Engineer: The target is a peptidase M60 domain-containing protein from Clupeocephala, possibly just one domain of it. Its site consists of an N-terminal loop and the helical surface beside it.

The target sequence is: MWVALETYMQLQEQFGWDAFKKVFAAYHTMQNVPNDNKGKMNLYAETFSLAVNRNLAPFFKAWGWPIEPATEEKLSNMSVWSDHPMAQYD

The starting design, a 68-residue minibinder, is: MEGVKELKIIITPVKKGDLDVYELTFYYFDENGNLLDEIVKIYEIEELTDVSKEVRAKPYRVFVEFEE

Computed backbone of the complex, before any changes:
């Protein structure tokens, strides 16, 4: 799935390249990853969130990612990244 | 490069002994989606910050896909 560079740059600035290394390592051990973009985006959101121990669902949703309720439930026990770069400001 | 409107980058983590390196494949496209060029470079993690800054400054749309 092709993702705008800025999405990844915002993650890199907040969490560093070490977060990306953890995500790559997690993917390396995975079996039967999704073939569709929606499934890929939900898995990536989950995997990155687990790697940084933070609920990133609001960030990815703000970028227009189709984050499903099942994914949000999996992440619900972690602190939400509420002040992400895409957050609405009054 | 003249005529480039879109850059697509595939990032593939590669093991080189104990070193984690990243193979970046740069696909350059014109406005009609024709491939104009393909460049492959290998980077260590410390180099990716500078690469991303350079790419971000380009006047075209940039998309990324991670492989693996």
């Amino acid at each position: 799935m092709w993702v705008a560079l800025e999405t990844y740059m915002q993650l890199q600035e907040q969490f560093g390249w070490d977060a990306f290394k953890k995500v790559f390592a997690a993917y390396h051990t995975m079996q039967n990853v999704p073939n569709d973009n929606k499934g890929k985006m939900n898995l990536y959101a989950e995997t990155f969130s687990l790697a940084v121990n933070r609920n990133l669902a609001p960030f990815f949703k703000a970028w227009g990612w189709p984050i499903e309720p099942a994914t949000e439930e999996k992440l619900s026990n972690m602190s939400v990244w509420s002040d992400h770069p895409m957050a609405q400001y009054d | 490069m003249e005529g480039v409107k879109e850059l697509k980058i595939i990032i593939t983590p590669v093991k080189k002994g104990d070193l984690d390196v990243y193979e970046l494949t740069f696909y350059y496209f014109d406005e009609n989606g024709n491939l104009l060029d393909e460049i492959v470079k290998i980077y260590e993690i410390e180099e990716l910050t500078d690469v991303s800054k350079e790419v971000r400054a380009k006047p075209y749309r940039v998309f990324v896909e991670f492989e693996e």

Analyst: All structures here are modeled, so every effect on binding is a prediction, not a measurement. The binder's fourth strand pairs with the backbone of target Val3 and Leu5, while its helix lies against target Met9, Trp17 and Lys21. Each step is compared with the baseline, the best design so far.

Engineer: What does isoleucine in place of Val55, in the binder's helix, do?

Analyst: Predicted binding is unchanged, so valine stays. Either side chain rests on target Leu5, and a new contact between binder Arg56 and target Met9 brings no evident benefit.

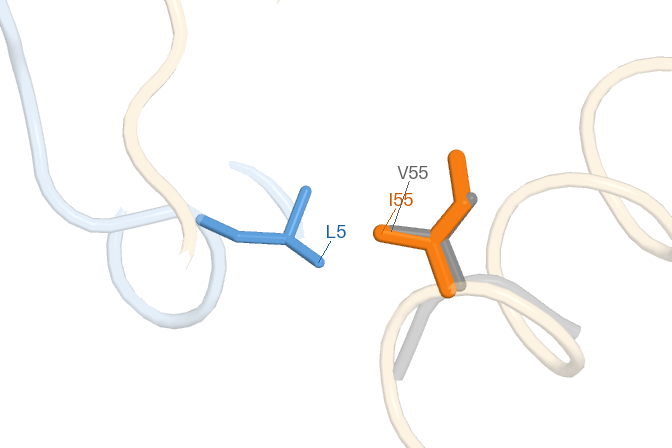
Isoleucine (orange) in place of Val55 (gray), with target Leu5 (blue). The close-ups each come from a single predicted structure, whose polar contacts are dashed; the text follows the consensus of the predictions, so the two can differ.

Engineer: And aspartate in place of Glu65, on the fourth strand?

Analyst: It makes no appreciable difference to predicted binding. The shorter acid still touches target Met1 and Trp2 and adds a hydrogen bond to the Met1 backbone. Glutamate remains.

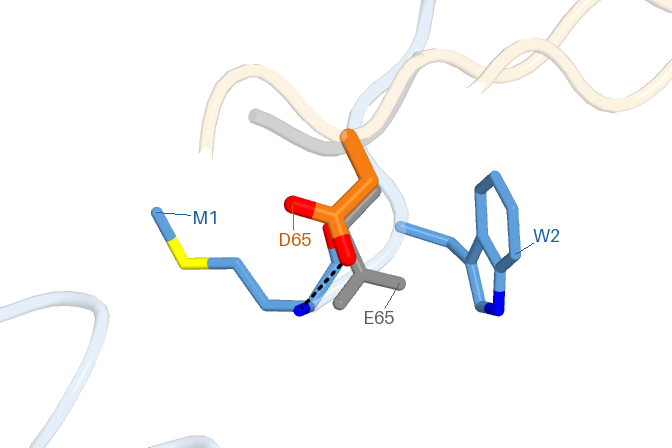
Aspartate in place of Glu65, with target Met1 and Trp2.

Engineer: What about phenylalanine in place of Ser52, in the helix?

Analyst: That is predicted to improve binding, and it joins the baseline. Serine meets only target Met9, whereas the ring spans Leu5, Met9 and Trp17. Covering this hydrophobic patch probably outweighs the contact that binder Val55 loses with target Leu5.

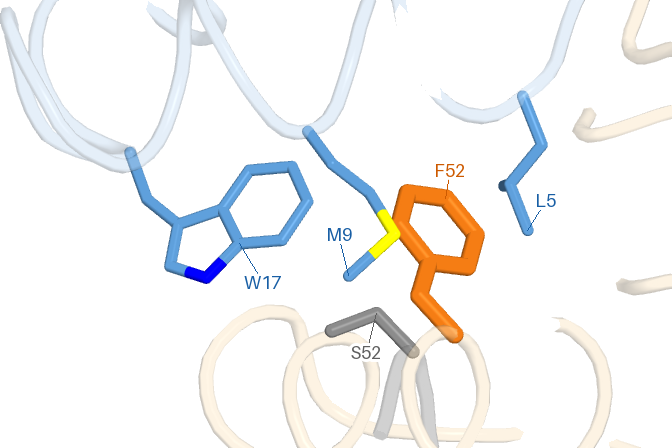
Phenylalanine in place of Ser52, with target Leu5, Met9 and Trp17.

Engineer: How does isoleucine in place of Glu65 fare?

Analyst: Predicted binding holds level, and glutamate stays. In this baseline glutamate lies against target Trp2, and isoleucine reaches Met1 too. Binder Leu19 also picks up target Lys21, Phe24 and Ala25, so more contact need not mean a better design.

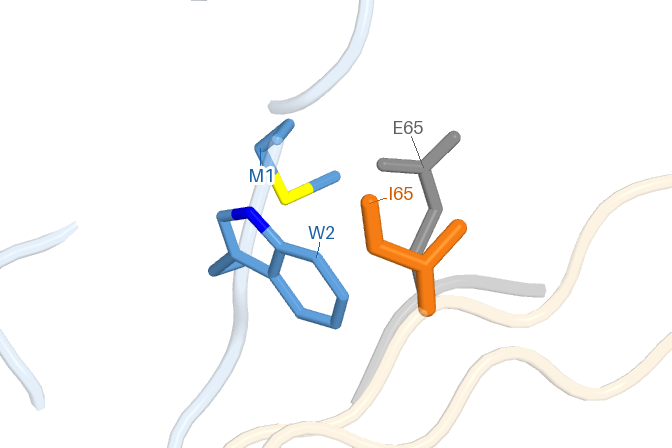
Isoleucine in place of Glu65, with target Met1 and Trp2.

Engineer: And leucine in place of Glu68, at the binder's C-terminus?

Analyst: Binding is predicted to improve, so Leu68 is carried forward. Glutamate only grazes target Phe24, while leucine settles against Phe24, Tyr27 and Tyr44. This aromatic cluster plausibly suits a nonpolar side chain better than a charge that is costly to remove from water.

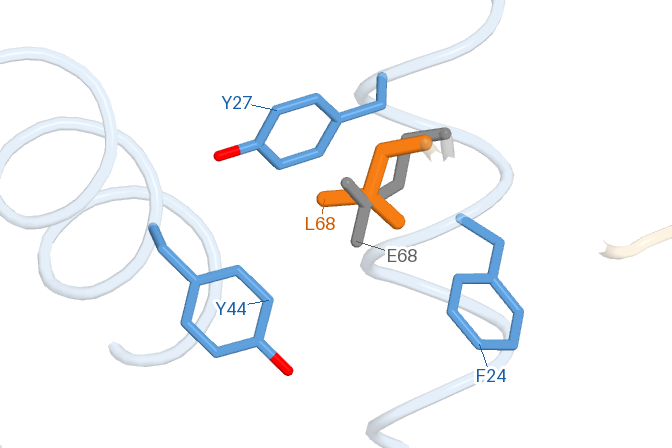
Leucine in place of Glu68, with target Phe24, Tyr27 and Tyr44.

Engineer: What happens with leucine in place of Phe52?

Analyst: The prediction is about the same, and phenylalanine is retained. Leucine covers the same target residues, Leu5, Met9 and Trp17, while binder Arg56 gains a salt bridge to target Glu13. The patch seems to need hydrophobic bulk, though not necessarily a ring.

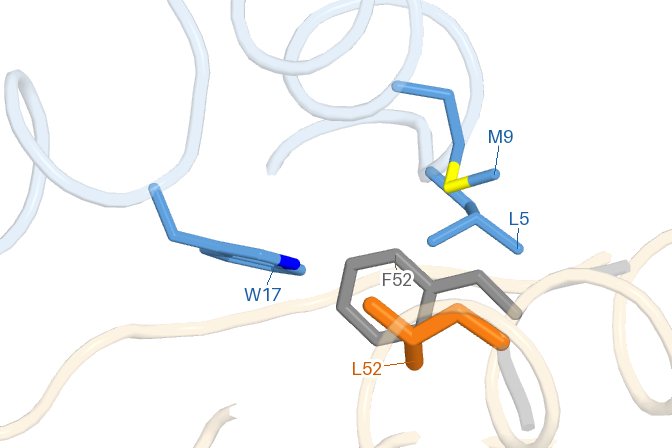
Leucine in place of Phe52, with target Leu5, Met9 and Trp17.

Engineer: How about arginine in place of Lys8, on the first strand?

Analyst: This substitution is predicted to improve binding and is adopted. Both residues lie against target Trp2, so the contacts alone do not explain it. Arginine's flat guanidinium group may sit more favorably on the indole ring.

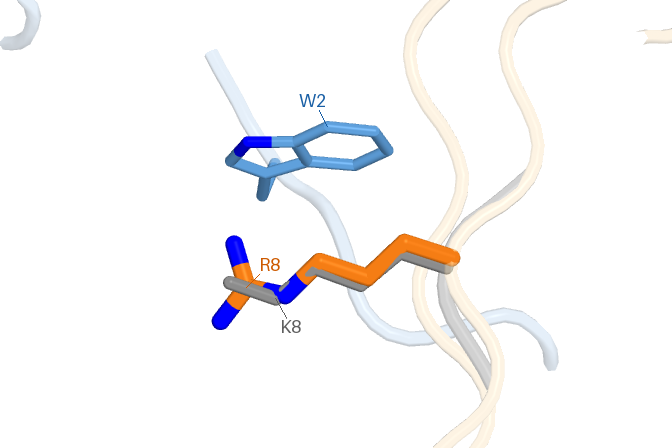
Arginine in place of Lys8, with target Trp2.

Engineer: And tryptophan in place of Phe52?

Analyst: It is predicted to impair binding, so phenylalanine stays. Tryptophan keeps target Leu5, Met9 and Trp17 and extends to Tyr8 and Phe20, and binder Glu46 gains a salt bridge to target Lys21. Since leucine and phenylalanine both do better, the larger ring may crowd the patch.

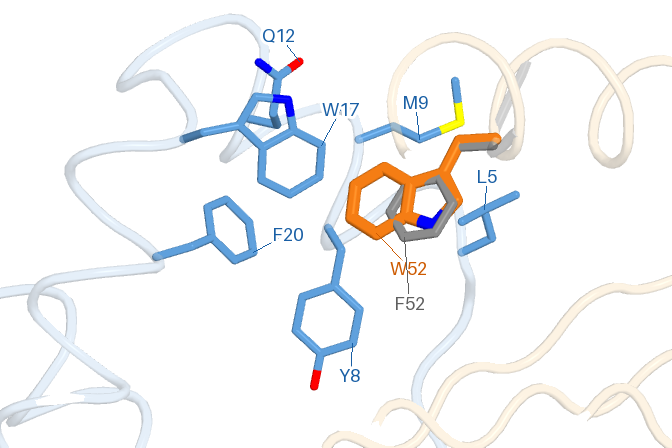
Tryptophan in place of Phe52, with target Leu5, Tyr8, Met9, Gln12, Trp17 and Phe20.

Engineer: What if one step puts asparagine in place of Gly17 and isoleucine in place of Val62?

Analyst: Together they leave predicted binding where it is, and neither is kept. Binder position 17, in a loop, has no lasting target contact either way. On the fourth strand, isoleucine preserves valine's packing and backbone hydrogen bond with target Leu5.

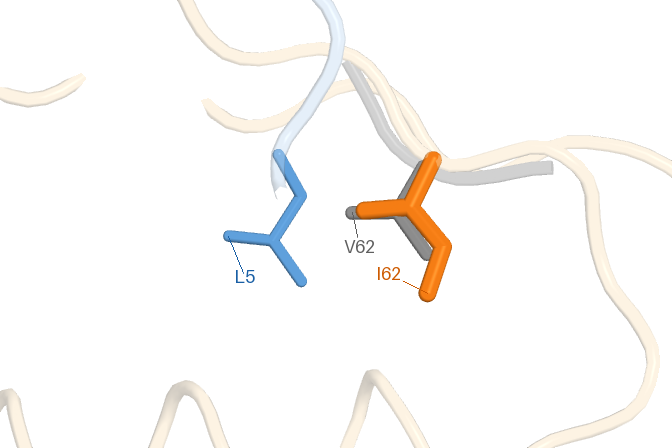
Isoleucine in place of Val62, with target Leu5.

Engineer: What does tryptophan in place of Ile9, on the first strand, do?

Analyst: It is predicted to impair binding severely and is dropped. Isoleucine only brushes target Trp2, and tryptophan only brushes Trp2 and Leu5. Elsewhere, binder Lys16 gains target His28, and binder Leu19 gains target Lys21 and Phe24. None of that explains the setback, but the bulky ring may disturb the binder's own fold.

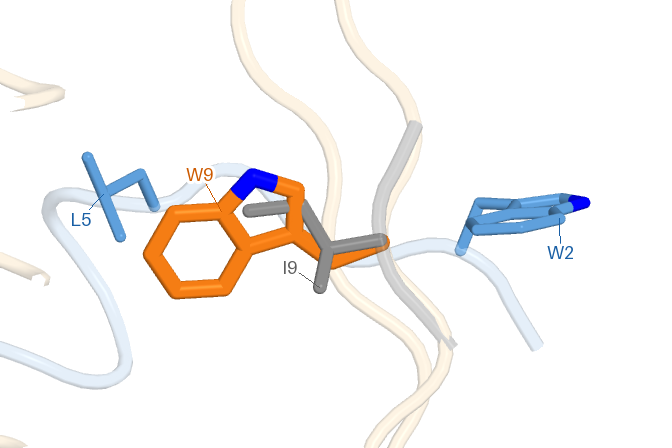
Tryptophan in place of Ile9, with target Trp2 and Leu5.

Engineer: And asparagine in place of Leu68?

Analyst: The swap is predicted to impair binding, so leucine remains. Asparagine still meets target Phe24 and Tyr27 but loses Tyr44. It is close to leucine in size but polar, which supports the idea that this cluster prefers a hydrophobic partner.

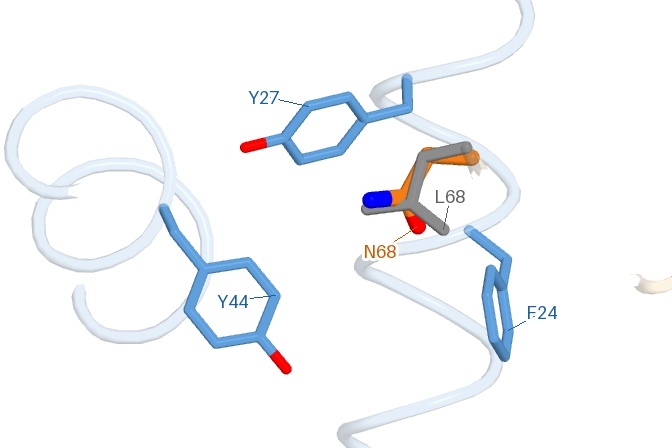
Asparagine in place of Leu68, with target Phe24, Tyr27 and Tyr44.

Engineer: How does asparagine in place of Ile9 compare with the baseline?

Analyst: Impaired binding is predicted, and isoleucine stays. Both residues hardly reach target Trp2. With a small polar replacement and a large aromatic one both faring worse, I infer that isoleucine's shape and hydrophobicity help support the binder itself.

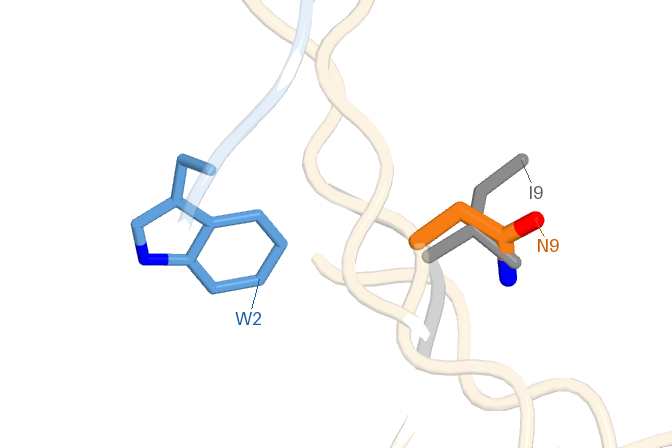
Asparagine in place of Ile9, with target Trp2.

Engineer: What about leucine in place of Ile45, in the helix?

Analyst: No real change is predicted, so the baseline stands. Leucine keeps the packing against target Trp17 and Lys21 and adds Phe24, but lacks the backbone hydrogen bond to Trp17. Binder Pro13 also loses target Phe24, and binder Leu68 loses target Tyr44. The gain and losses may cancel.

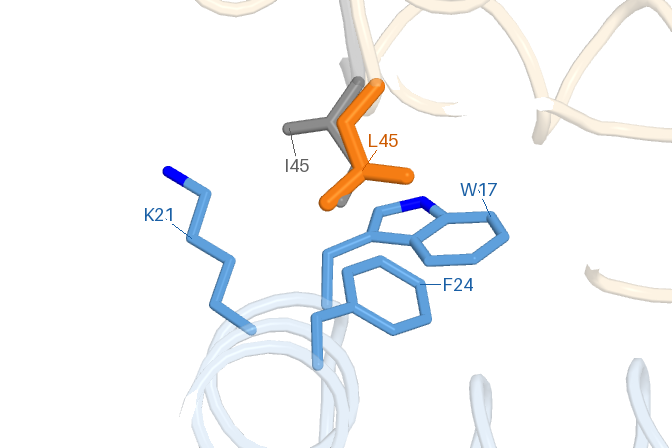
Leucine in place of Ile45, with target Trp17, Lys21 and Phe24.

Engineer: And lysine in place of Glu65?

Analyst: Predicted binding is much the same, and glutamate is kept. Lysine also rests on target Met1 and Trp2, though binder Pro13 loses target Phe24. A negative charge appears unnecessary here.

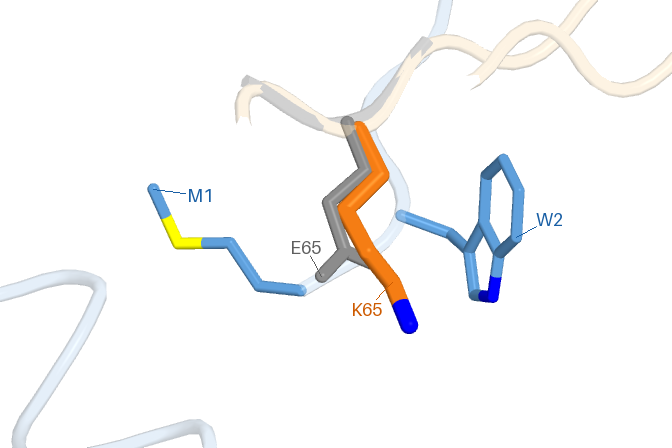
Lysine in place of Glu65, with target Met1 and Trp2.

Engineer: What does isoleucine in place of Glu65 do on the present baseline?

Analyst: Now it is predicted to impair binding greatly, and it is rejected. Both residues touch target Met1 and Trp2, and binder Glu46 gains a salt bridge to target Lys21, so the contacts offer no explanation. The same substitution is neutral before Leu68 and Arg8 enter the binder. Arg8 shares target Trp2 with this position and might make a branched neighbor harder to accommodate, but that is conjecture.

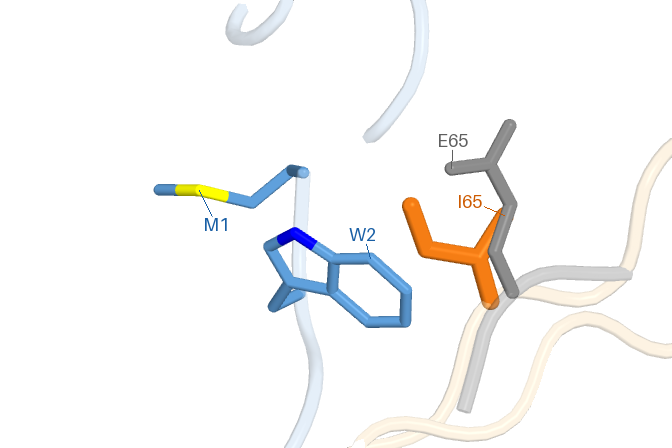
Isoleucine in place of Glu65, with target Met1 and Trp2.

Engineer: What about leucine in place of Ile10 together with lysine in place of Val55?

Analyst: The pair is predicted to improve binding, and both are kept. On the first strand, Leu10 only skims target Trp2, which isoleucine packs against. In the helix, Lys55 scarcely reaches target Leu5, much like valine. The new contacts arise elsewhere: binder Leu19 meets target Lys21, binder Asp20 forms a salt bridge with that lysine, and binder Lys53 meets target Met9. The benefit may be indirect, and neither substitution can be credited alone.

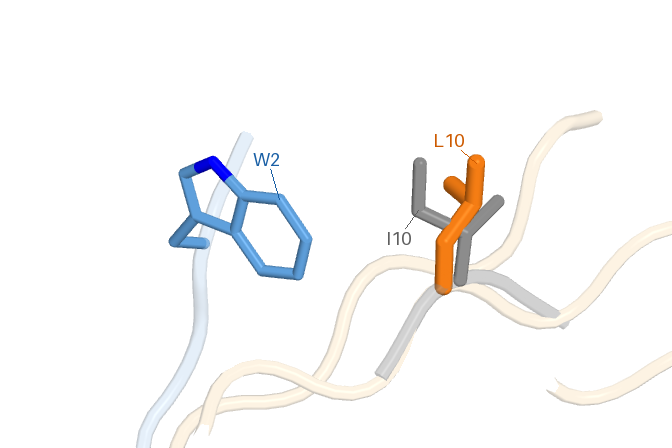
Leucine in place of Ile10, with target Trp2.

Engineer: Which design comes out best overall?

Analyst: The one carrying Arg8, Leu10, Phe52, Lys55 and Leu68. Together they are predicted to improve binding greatly over the start, and the interface is modeled with confidence.

Its sequence is: MEGVKELRILITPVKKGDLDVYELTFYYFDENGNLLDEIVKIYEIEELTDVFKEKRAKPYRVFVEFEL

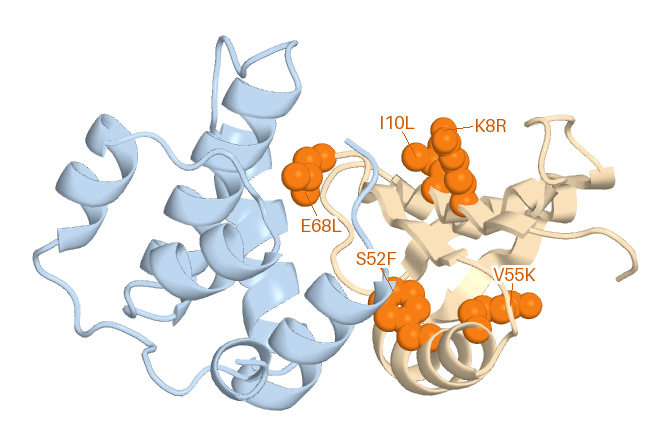
The final complex, with the target pale blue, the binder pale orange and side chains that differ from the start as orange spheres.

Engineer: So what does this target want from a binder?

Analyst: The predictions favor a strand that pairs with the target's N-terminal backbone through binder Val62 and Val64. Along it, binder Phe63 covers target Trp2, Val3 and Ala4, and binder Phe66 meets target Tyr8, Phe20 and Phe24. In the binder's helix, Ile45, Leu48 and Thr49 hold target Trp17, and Arg56 pairs with target Glu6 and Glu13.

On that framework, they favor phenylalanine or leucine at binder position 52, leucine at 68 against the aromatic cluster, arginine at 8 beside target Trp2, and Leu10 with Lys55 as a pair. They disfavor serine or tryptophan at 52, polar residues at 68, tryptophan or asparagine at 9, and isoleucine at 65 once Arg8 and Leu68 are present.